The starting design is a 63-residue minibinder with a helix followed by three strands, and it has no reliably predicted position on its target, a nucleotide-binding universal stress protein of the UspA family. All structures and outcomes here are computed, with designs judged at the modelled interface, and none is measured.

Target: MYTDILLPTDGTKGTKRAVAHAVELAAAHDATLHALYVVDTGQMGFVAIPGDIGETKDRLKKRGETVLGDVVADAEAAGVDCVTTVASGIPEEEILEYVDEHHVDLIVMGKRGMLDPDRHLLGSTTNRVLKQTGIPVQAV

Starting design: SSPFARQVDDAIRTVPATILRRAPDGDPIEVIVRMRDKENGDIVIITIELENGTLTVDKKRVQ

Co-folded model of the target and the binder:
């Protein structure tokens, strides 16, 4: 029986099934759903103009808030308690840190991002989380 | 059996039920469950697939 389920999400089509799956699991186990959006600062090194980095980070945080709001709406419709967090950093590091800090006992995450039809490959973040975490991961 | 073996058996029982509730109406679904046994480092991978009304479960122990 799970009590705290972590759902890292980036709001892409590739994560929509993971959201639905996590909400269903949380409802079935009467668990708290933790929805986490990570602003990936590891990719921001491609932005060469300092002002653009600040605006890009703010835009991504605002997108994260919108994405997480949609998850909350889905959770509320299913009677699931949902906690949201927007973090900045390297996604797998933020996910693993969140697991430790909040005593998460299950991670549900997308197998990969948008427009990847190969269902047998795991995305790089998912694969890194799996290699480093000691709790179960369900890749949807 | 070990606590880890019970966790694996629980996933095999509960994940298919969750898949069937979410999308009985046709889109293929594949869920990969990866679990690490903390006691010996073994990894169990469970692949659960629903396609064309057929549910398949495959369990593989890696090391």
């Amino acid at each position: 029986m799970y009590t705290d389920i972590l759902l890292p999400t980036d709001g892409t089509k590739g994560t929509k099934r993971a959201v639905a799956h996590a909400v269903e699991l949380a409802a079935a186990h009467d668990a708290t759903l933790h929805a986490l959006y990570v602003v990936d600062t590891g990719q921001m090194g491609f932005v060469a103009i300092p002002g653009d980095i600040g605006e890009t980070k703010d835009r991504l945080k605002k997108r994260g808030e919108t994405v997480l709001g949609d998850v909350v709406a889905d959770a509320e419709a299913a009677g699931v308690d949902c906690v949201t967090t927007v973090a900045s950093g390297i996604p797998e590091e933020e996910i693993l840190e969140y697991v430790d800090e909040h005593h998460v006992d299950l991670i549900v995450m997308g197998k990969r991002g948008m427009l990847d039809p190969d269902r047998h490959l795991l995305g790089s973040t998912t694969n890194r989380v799996l290699k480093q975490t000691g709790i179960p991961v369900q890749a949807v | 059996s070990s606590p880890f073996a019970r966790q694996v058996d629980d996933a095999i029982r509960t994940v298919p039920a969750t898949i069937l509730r979410r999308a009985p109406d046709g889109d293929p679904i594949e869920v990969i469950v990866r679990m690490r046994d903390k006691e010996n480092g073994d990894i169990v991978i469970i692949t659960i697939e629903l396609e064309n009304g057929t549910l398949t479960v495959d369990k593989k122990r890696v090391q």

Each variant is made from the template, the best design so far, and compared with it. Changes always refer to binder residues.

Following V33I/E51M, the binder is predicted to bind about as tightly as the starting design. Position 33 on the first strand gains a methyl group, and position 51 on the second trades an acid for a flexible hydrophobic chain. Neither design docks convincingly, so there are no contacts to compare, and the template stays.

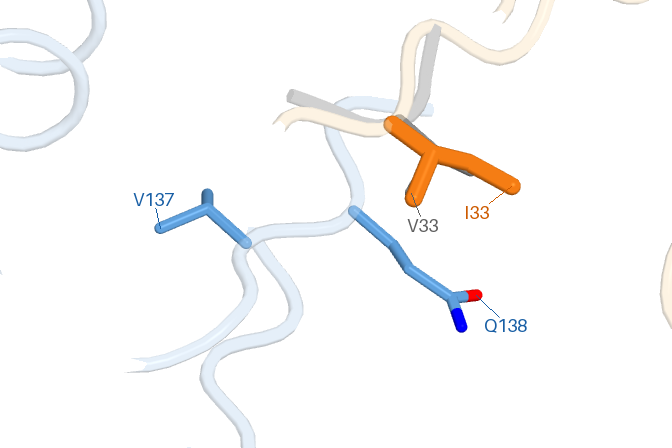
V33I beside target Val137 and Gln138, with the old side chain in gray, the new one in orange and target residues in blue. These views use one predicted model apiece and draw its polar contacts as dashes; the discussion ignores those that don't recur across predictions.

R34F leaves the design a far stronger predicted binder, now with a defined position on the target. The new phenylalanine, on the first strand, rests against target Leu122 and Leu130, while its backbone hydrogen-bonds to that of target Val137. An aromatic ring suits a pair of leucines, and burying it there plausibly helps line the strand up with the target's own. This variant becomes the template.

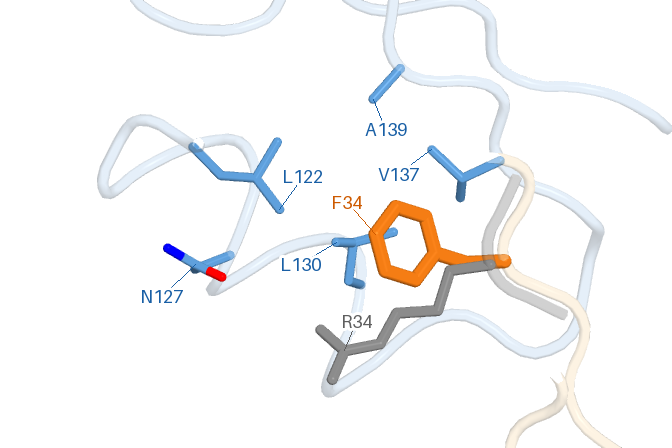
R34F with target Leu122, Asn127, Leu130, Val137 and Ala139.

Against the template, V31S/V33L likely loses on binding by a wide margin. In the template, binder Val31 lies against target His21 and Val140, and binder Val33 against target Gln138; the variant no longer docks reliably. Serine offers less nonpolar surface, and leucine lacks the branching near the backbone that favors a strand, so either could be responsible.

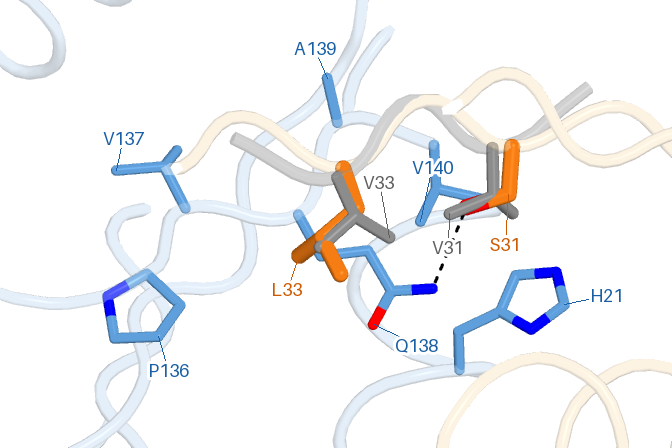
V31S/V33L with target His21 and the stretch from Pro136 to Val140.

Following R21Q/E30M, the binder is expected to bind far less tightly, and its placement becomes uncertain. Arg21 on the binder's helix had formed a salt bridge with target Glu24. Glu30 on the first strand had formed another with target Lys111, along with a hydrogen bond from its backbone. Both replacements are neutral, so the lost charge pairing is a likely cause, though the two effects cannot be separated.

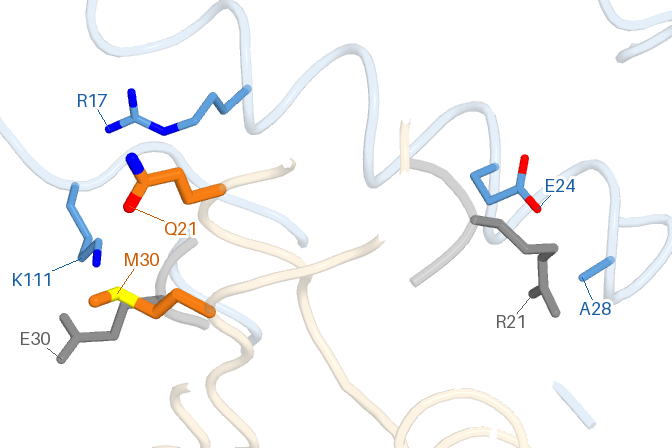
R21Q/E30M laid onto the template's pose, with target Arg17, Glu24, Ala28 and Lys111.

R22S/F34R leaves the design about as good a predicted binder as the template. On the helix, Ser22 contacts target Ala20 as well as the Glu24 that arginine touched. Arg34 loses target Leu122, but still lies against Leu130, adds a hydrogen bond to its backbone and keeps the backbone pairing with Val137. Phenylalanine is therefore not essential for this docking, and removing Arg22 may offset its loss. The template keeps Arg22 and Phe34.

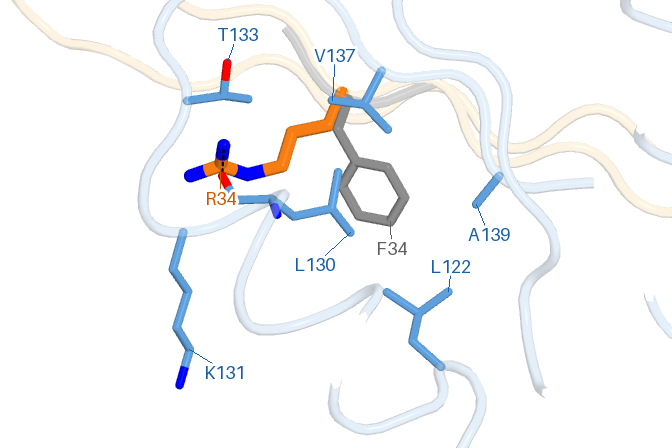
F34R with target Leu122, Leu130, Lys131, Thr133, Val137 and Ala139.

Against the template, I19R/E30N likely loses heavily on binding, and no dependable docking remains. Binder Ile19, on the helix, had only grazed target His21, whereas Glu30 had paired with target Lys111. Asparagine cannot supply that charge, which again points to position 30, although an arginine replacing a hydrophobic helix residue could also disturb the fold.

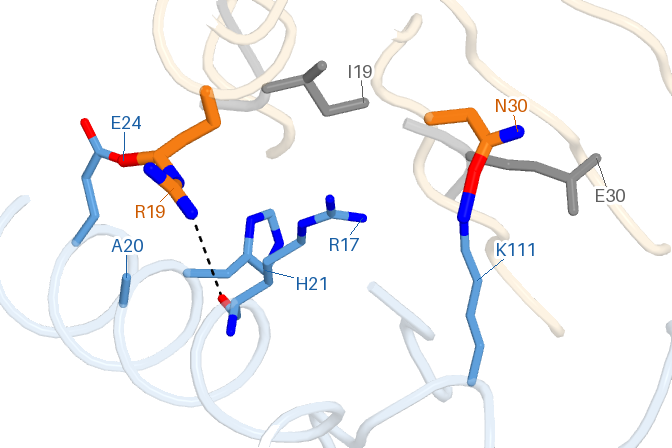
I19R/E30N with target Arg17, Ala20, His21, Glu24 and Lys111.

Following Q7E/R22L, the binder is predicted to bind far more tightly. Both changes are on the helix. Gln7 had no consistent contact, and Glu7 just brushes target Pro136. Arg22 had touched only target Glu24, while Leu22 settles against Ala20, His21 and Glu24. A compact nonpolar side chain plausibly fits this face of the target's helix better, but neither change is tested alone. Both enter the template.

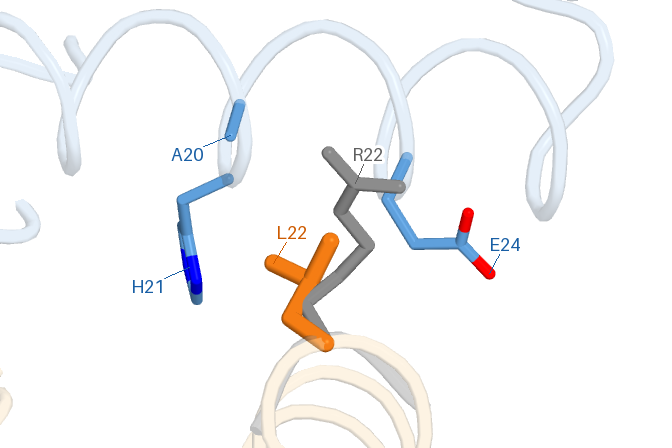
R22L with target Ala20, His21 and Glu24.

E7D/K38G leaves the design a weaker predicted binder. The shorter Asp7 loses the light touch on target Pro136, and Gly38, in the loop after the first strand, loses the contact lysine made with target Gly134. Aspartate is also a poorer helix former and glycine loosens a loop, so the cost may lie partly within the binder.

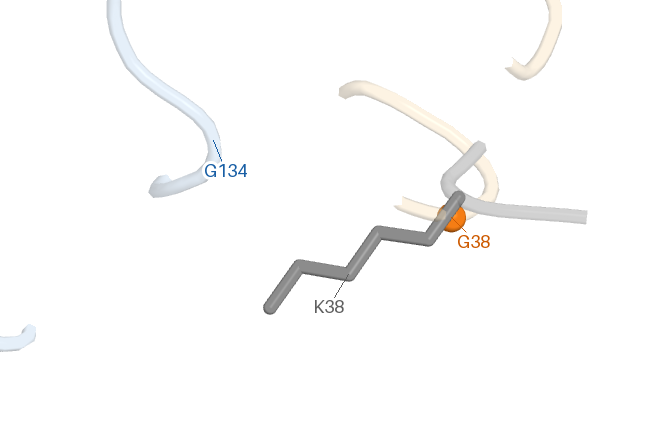
K38G with target Gly134.

Against the template, V15T/T54I likely loses badly on binding, with no clear docking predicted. Binder Val15, on the helix, had only skimmed target His21 and Gln138, and Thr54, on the third strand, had no lasting contact. Such marginal contacts do not explain a loss this large.

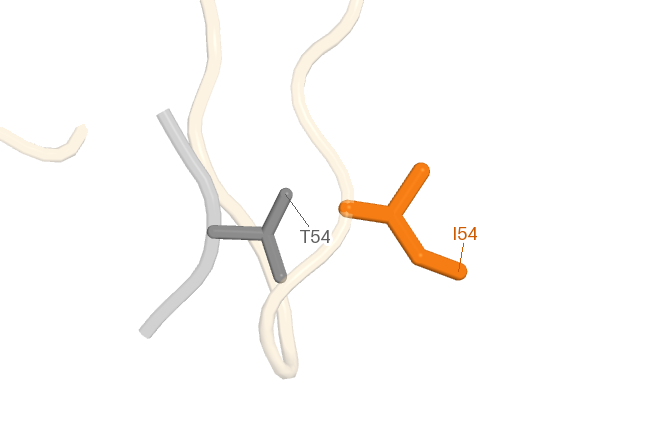
T54I laid onto the template's pose, with no target residue near enough to draw.

Following I19V/P28E, the binder is expected to bind far less tightly. Position 19 makes no regular contact with either side chain. Pro28, in the loop before the first strand, had hydrogen-bonded through its backbone to target Arg17, which Glu28 only brushes. The backbone hydrogen bond from binder Glu30 to target Lys111 also disappears, suggesting that the loop and the start of the strand have shifted.

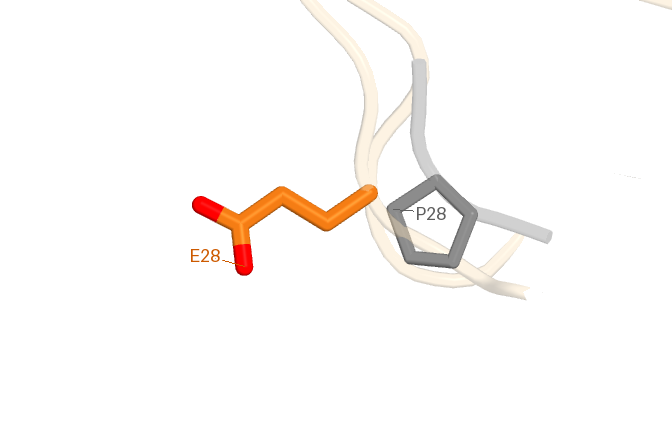
P28E, with no target residue near enough to draw.

V33S/R36Q leaves the design a much weaker predicted binder. On the first strand, Val33's packing against target Gln138 gives way to faint serine contacts with Val137 and Gln138. Arg36 had hydrogen-bonded to the backbone of target Lys131, whereas the shorter glutamine merely grazes Thr133 and Gly134. Either loss could loosen the strand's hold.

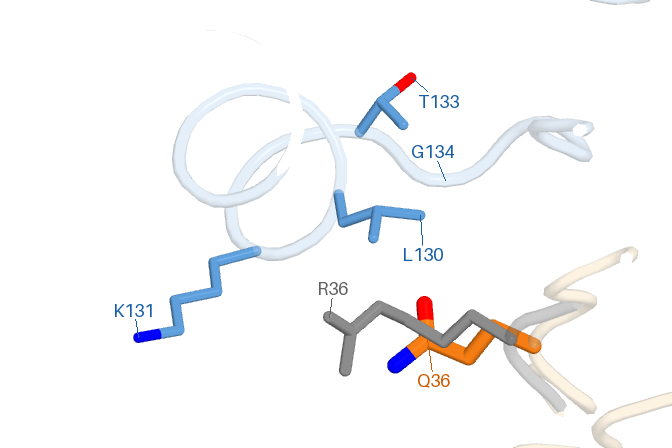
R36Q with target Leu130, Lys131, Thr133 and Gly134.

Against the template, R21K/A23M likely wins on binding. Lys21 preserves the packing and salt bridge with target Glu24. In the loop after the helix, Met23 reaches target Arg17, which alanine did not, and binder Ile29 now contacts that residue too. Arginine's long hydrocarbon stem offers a surface for nonpolar side chains, which may account for the gain, though the changes are only tested together. Both are carried forward.

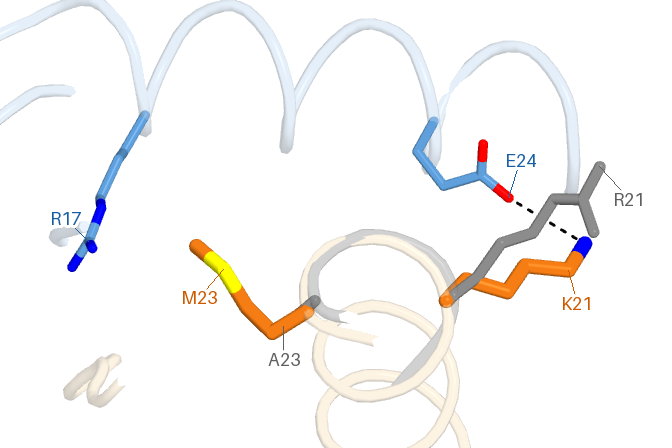
R21K/A23M with target Arg17 and Glu24.

Following P28E on its own, the binder is predicted to bind less tightly. This time the backbone hydrogen bond to target Arg17 survives, so the contacts do not explain the drop. Proline's rigidity may help shape the loop, and glutamate gains no salt bridge to the arginine in return.

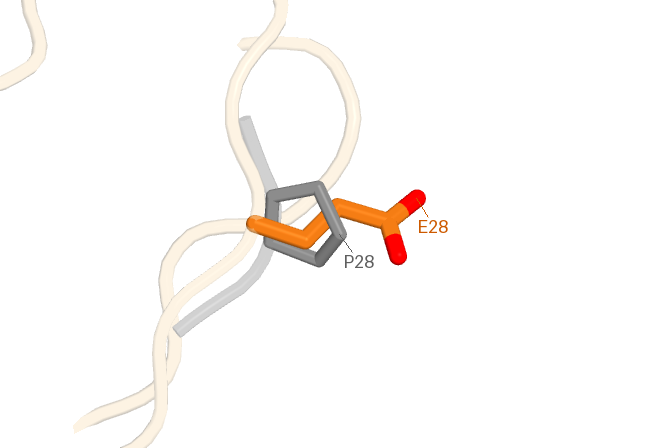
The single change P28E, with no target residue close enough to show.

T18V/K38P leaves the design a far weaker predicted binder, without a trustworthy position on the target. Thr18, on the helix, had sat against target His21, Glu24 and Leu25, while Lys38 had only a slight contact with target Gly134. Valine is close to threonine in shape, whereas proline restricts the loop's backbone, making it the likelier culprit on chemical grounds.

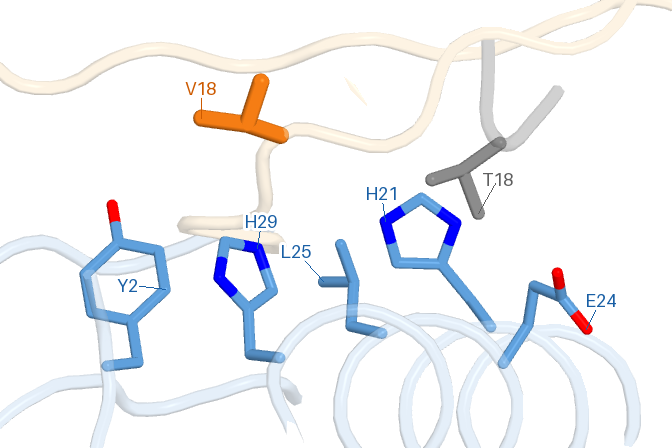
T18V laid onto the template's pose, with target Tyr2, His21, Glu24, Leu25 and His29.

Against the template, R61V likely ties on binding. Neither arginine nor valine at this third-strand position makes a sustained contact with the target, which fits the lack of effect. The template keeps Arg61.

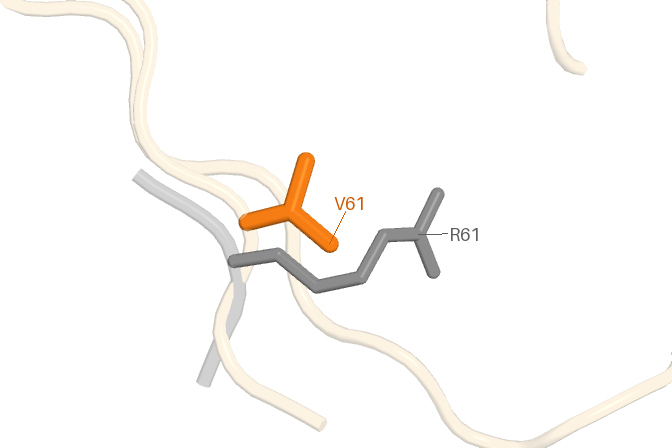
R61V, with no target residue near enough to draw.

Following T14I/T18V, the binder is expected to bind more tightly. Val18 keeps threonine's contacts with target His21, Glu24 and Leu25. One helical turn earlier, Ile14 lightly touches target Leu25, Ala28 and His29, where threonine had no steady partner. Binder Glu7 also now packs against and hydrogen-bonds to target Tyr2. A more hydrophobic face may seat the helix better, though the credit cannot be divided. Valine is evidently tolerated at 18 here, which adds to the suspicion of Pro38 earlier. This variant becomes the template.

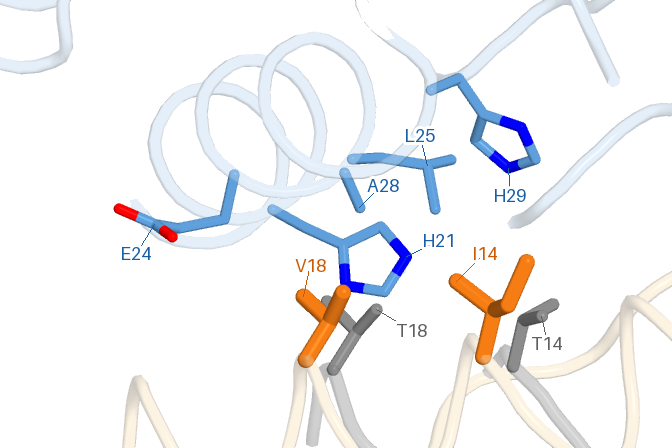
T14I/T18V with target His21, Glu24, Leu25, Ala28 and His29.

P28W/V31S leaves the design a far weaker predicted binder. Trp28 lies against target Arg119, and the backbone hydrogen bond to Arg17 is gone. Ser31 keeps target Val140 and hydrogen-bonds to Gln138 and the backbone of Ala139, but gives up His21. Elsewhere, binder Ile19 gains contact with target His21, while binder Glu7 and Met23 lose their packing on target Tyr2 and Arg17. The interface appears to shift, and the new hydrogen bonds do not compensate.

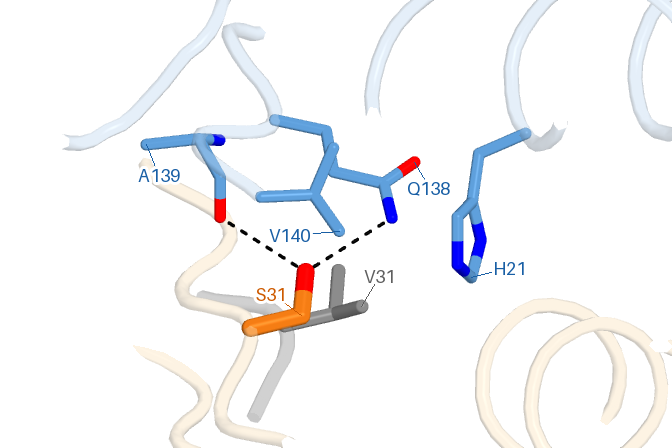
V31S with target His21, Gln138, Ala139 and Val140.

The best design overall is the T14I/T18V variant, which carries Q7E/T14I/T18V/R21K/R22L/A23M/R34F relative to the start. It has a confidently modelled interface and is predicted to bind far better than the starting design.

Final design: SSPFAREVDDAIRIVPAVILKLMPDGDPIEVIVFMRDKENGDIVIITIELENGTLTVDKKRVQ

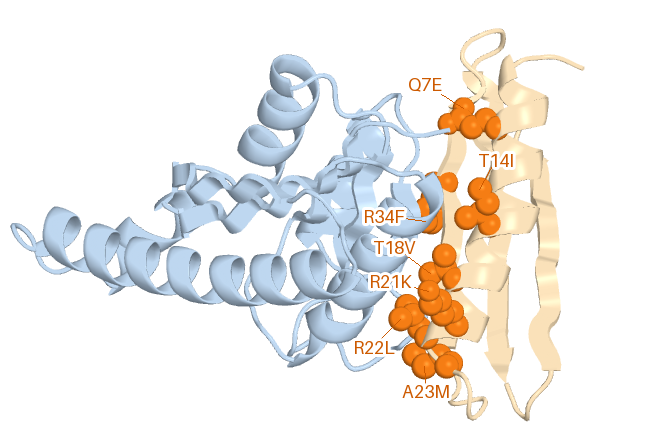
The final complex, with the target in pale blue, the binder in pale orange and side chains that differ from the start as orange spheres.

For this target, the predictions favor a binder that pairs a strand with one of the target's and lays a helix alongside. The backbones of binder Ile32 and Phe34 hydrogen-bond to target Ala139 and Val137. Nonpolar side chains suit this strand: Val31 against target His21 and Val140, Ile32 against Lys111, Val33 against Gln138, Phe34 against Leu122 and Leu130, and Met35 against Pro136. Arginine can serve at 34, at least alongside Ser22.

On the helix, the models favor hydrophobic residues at 14, 18 and 22, facing the target's helical surface from Ala20 to His29, and a glutamate at 7 that reaches target Tyr2. They also favor keeping a positive charge at 21 for target Glu24 and a negative one at 30 for target Lys111. Binder Met23 and Ile29 cover target Arg17, while Pro28 binds it through the backbone.

The predictions argue most directly against replacing Pro28, where glutamate loses even on its own. With less certainty, because each came paired with another change, they also argue against neutralizing 21 or 30, putting serine at 31 or 33, shortening Arg36, and placing glycine or proline at 38.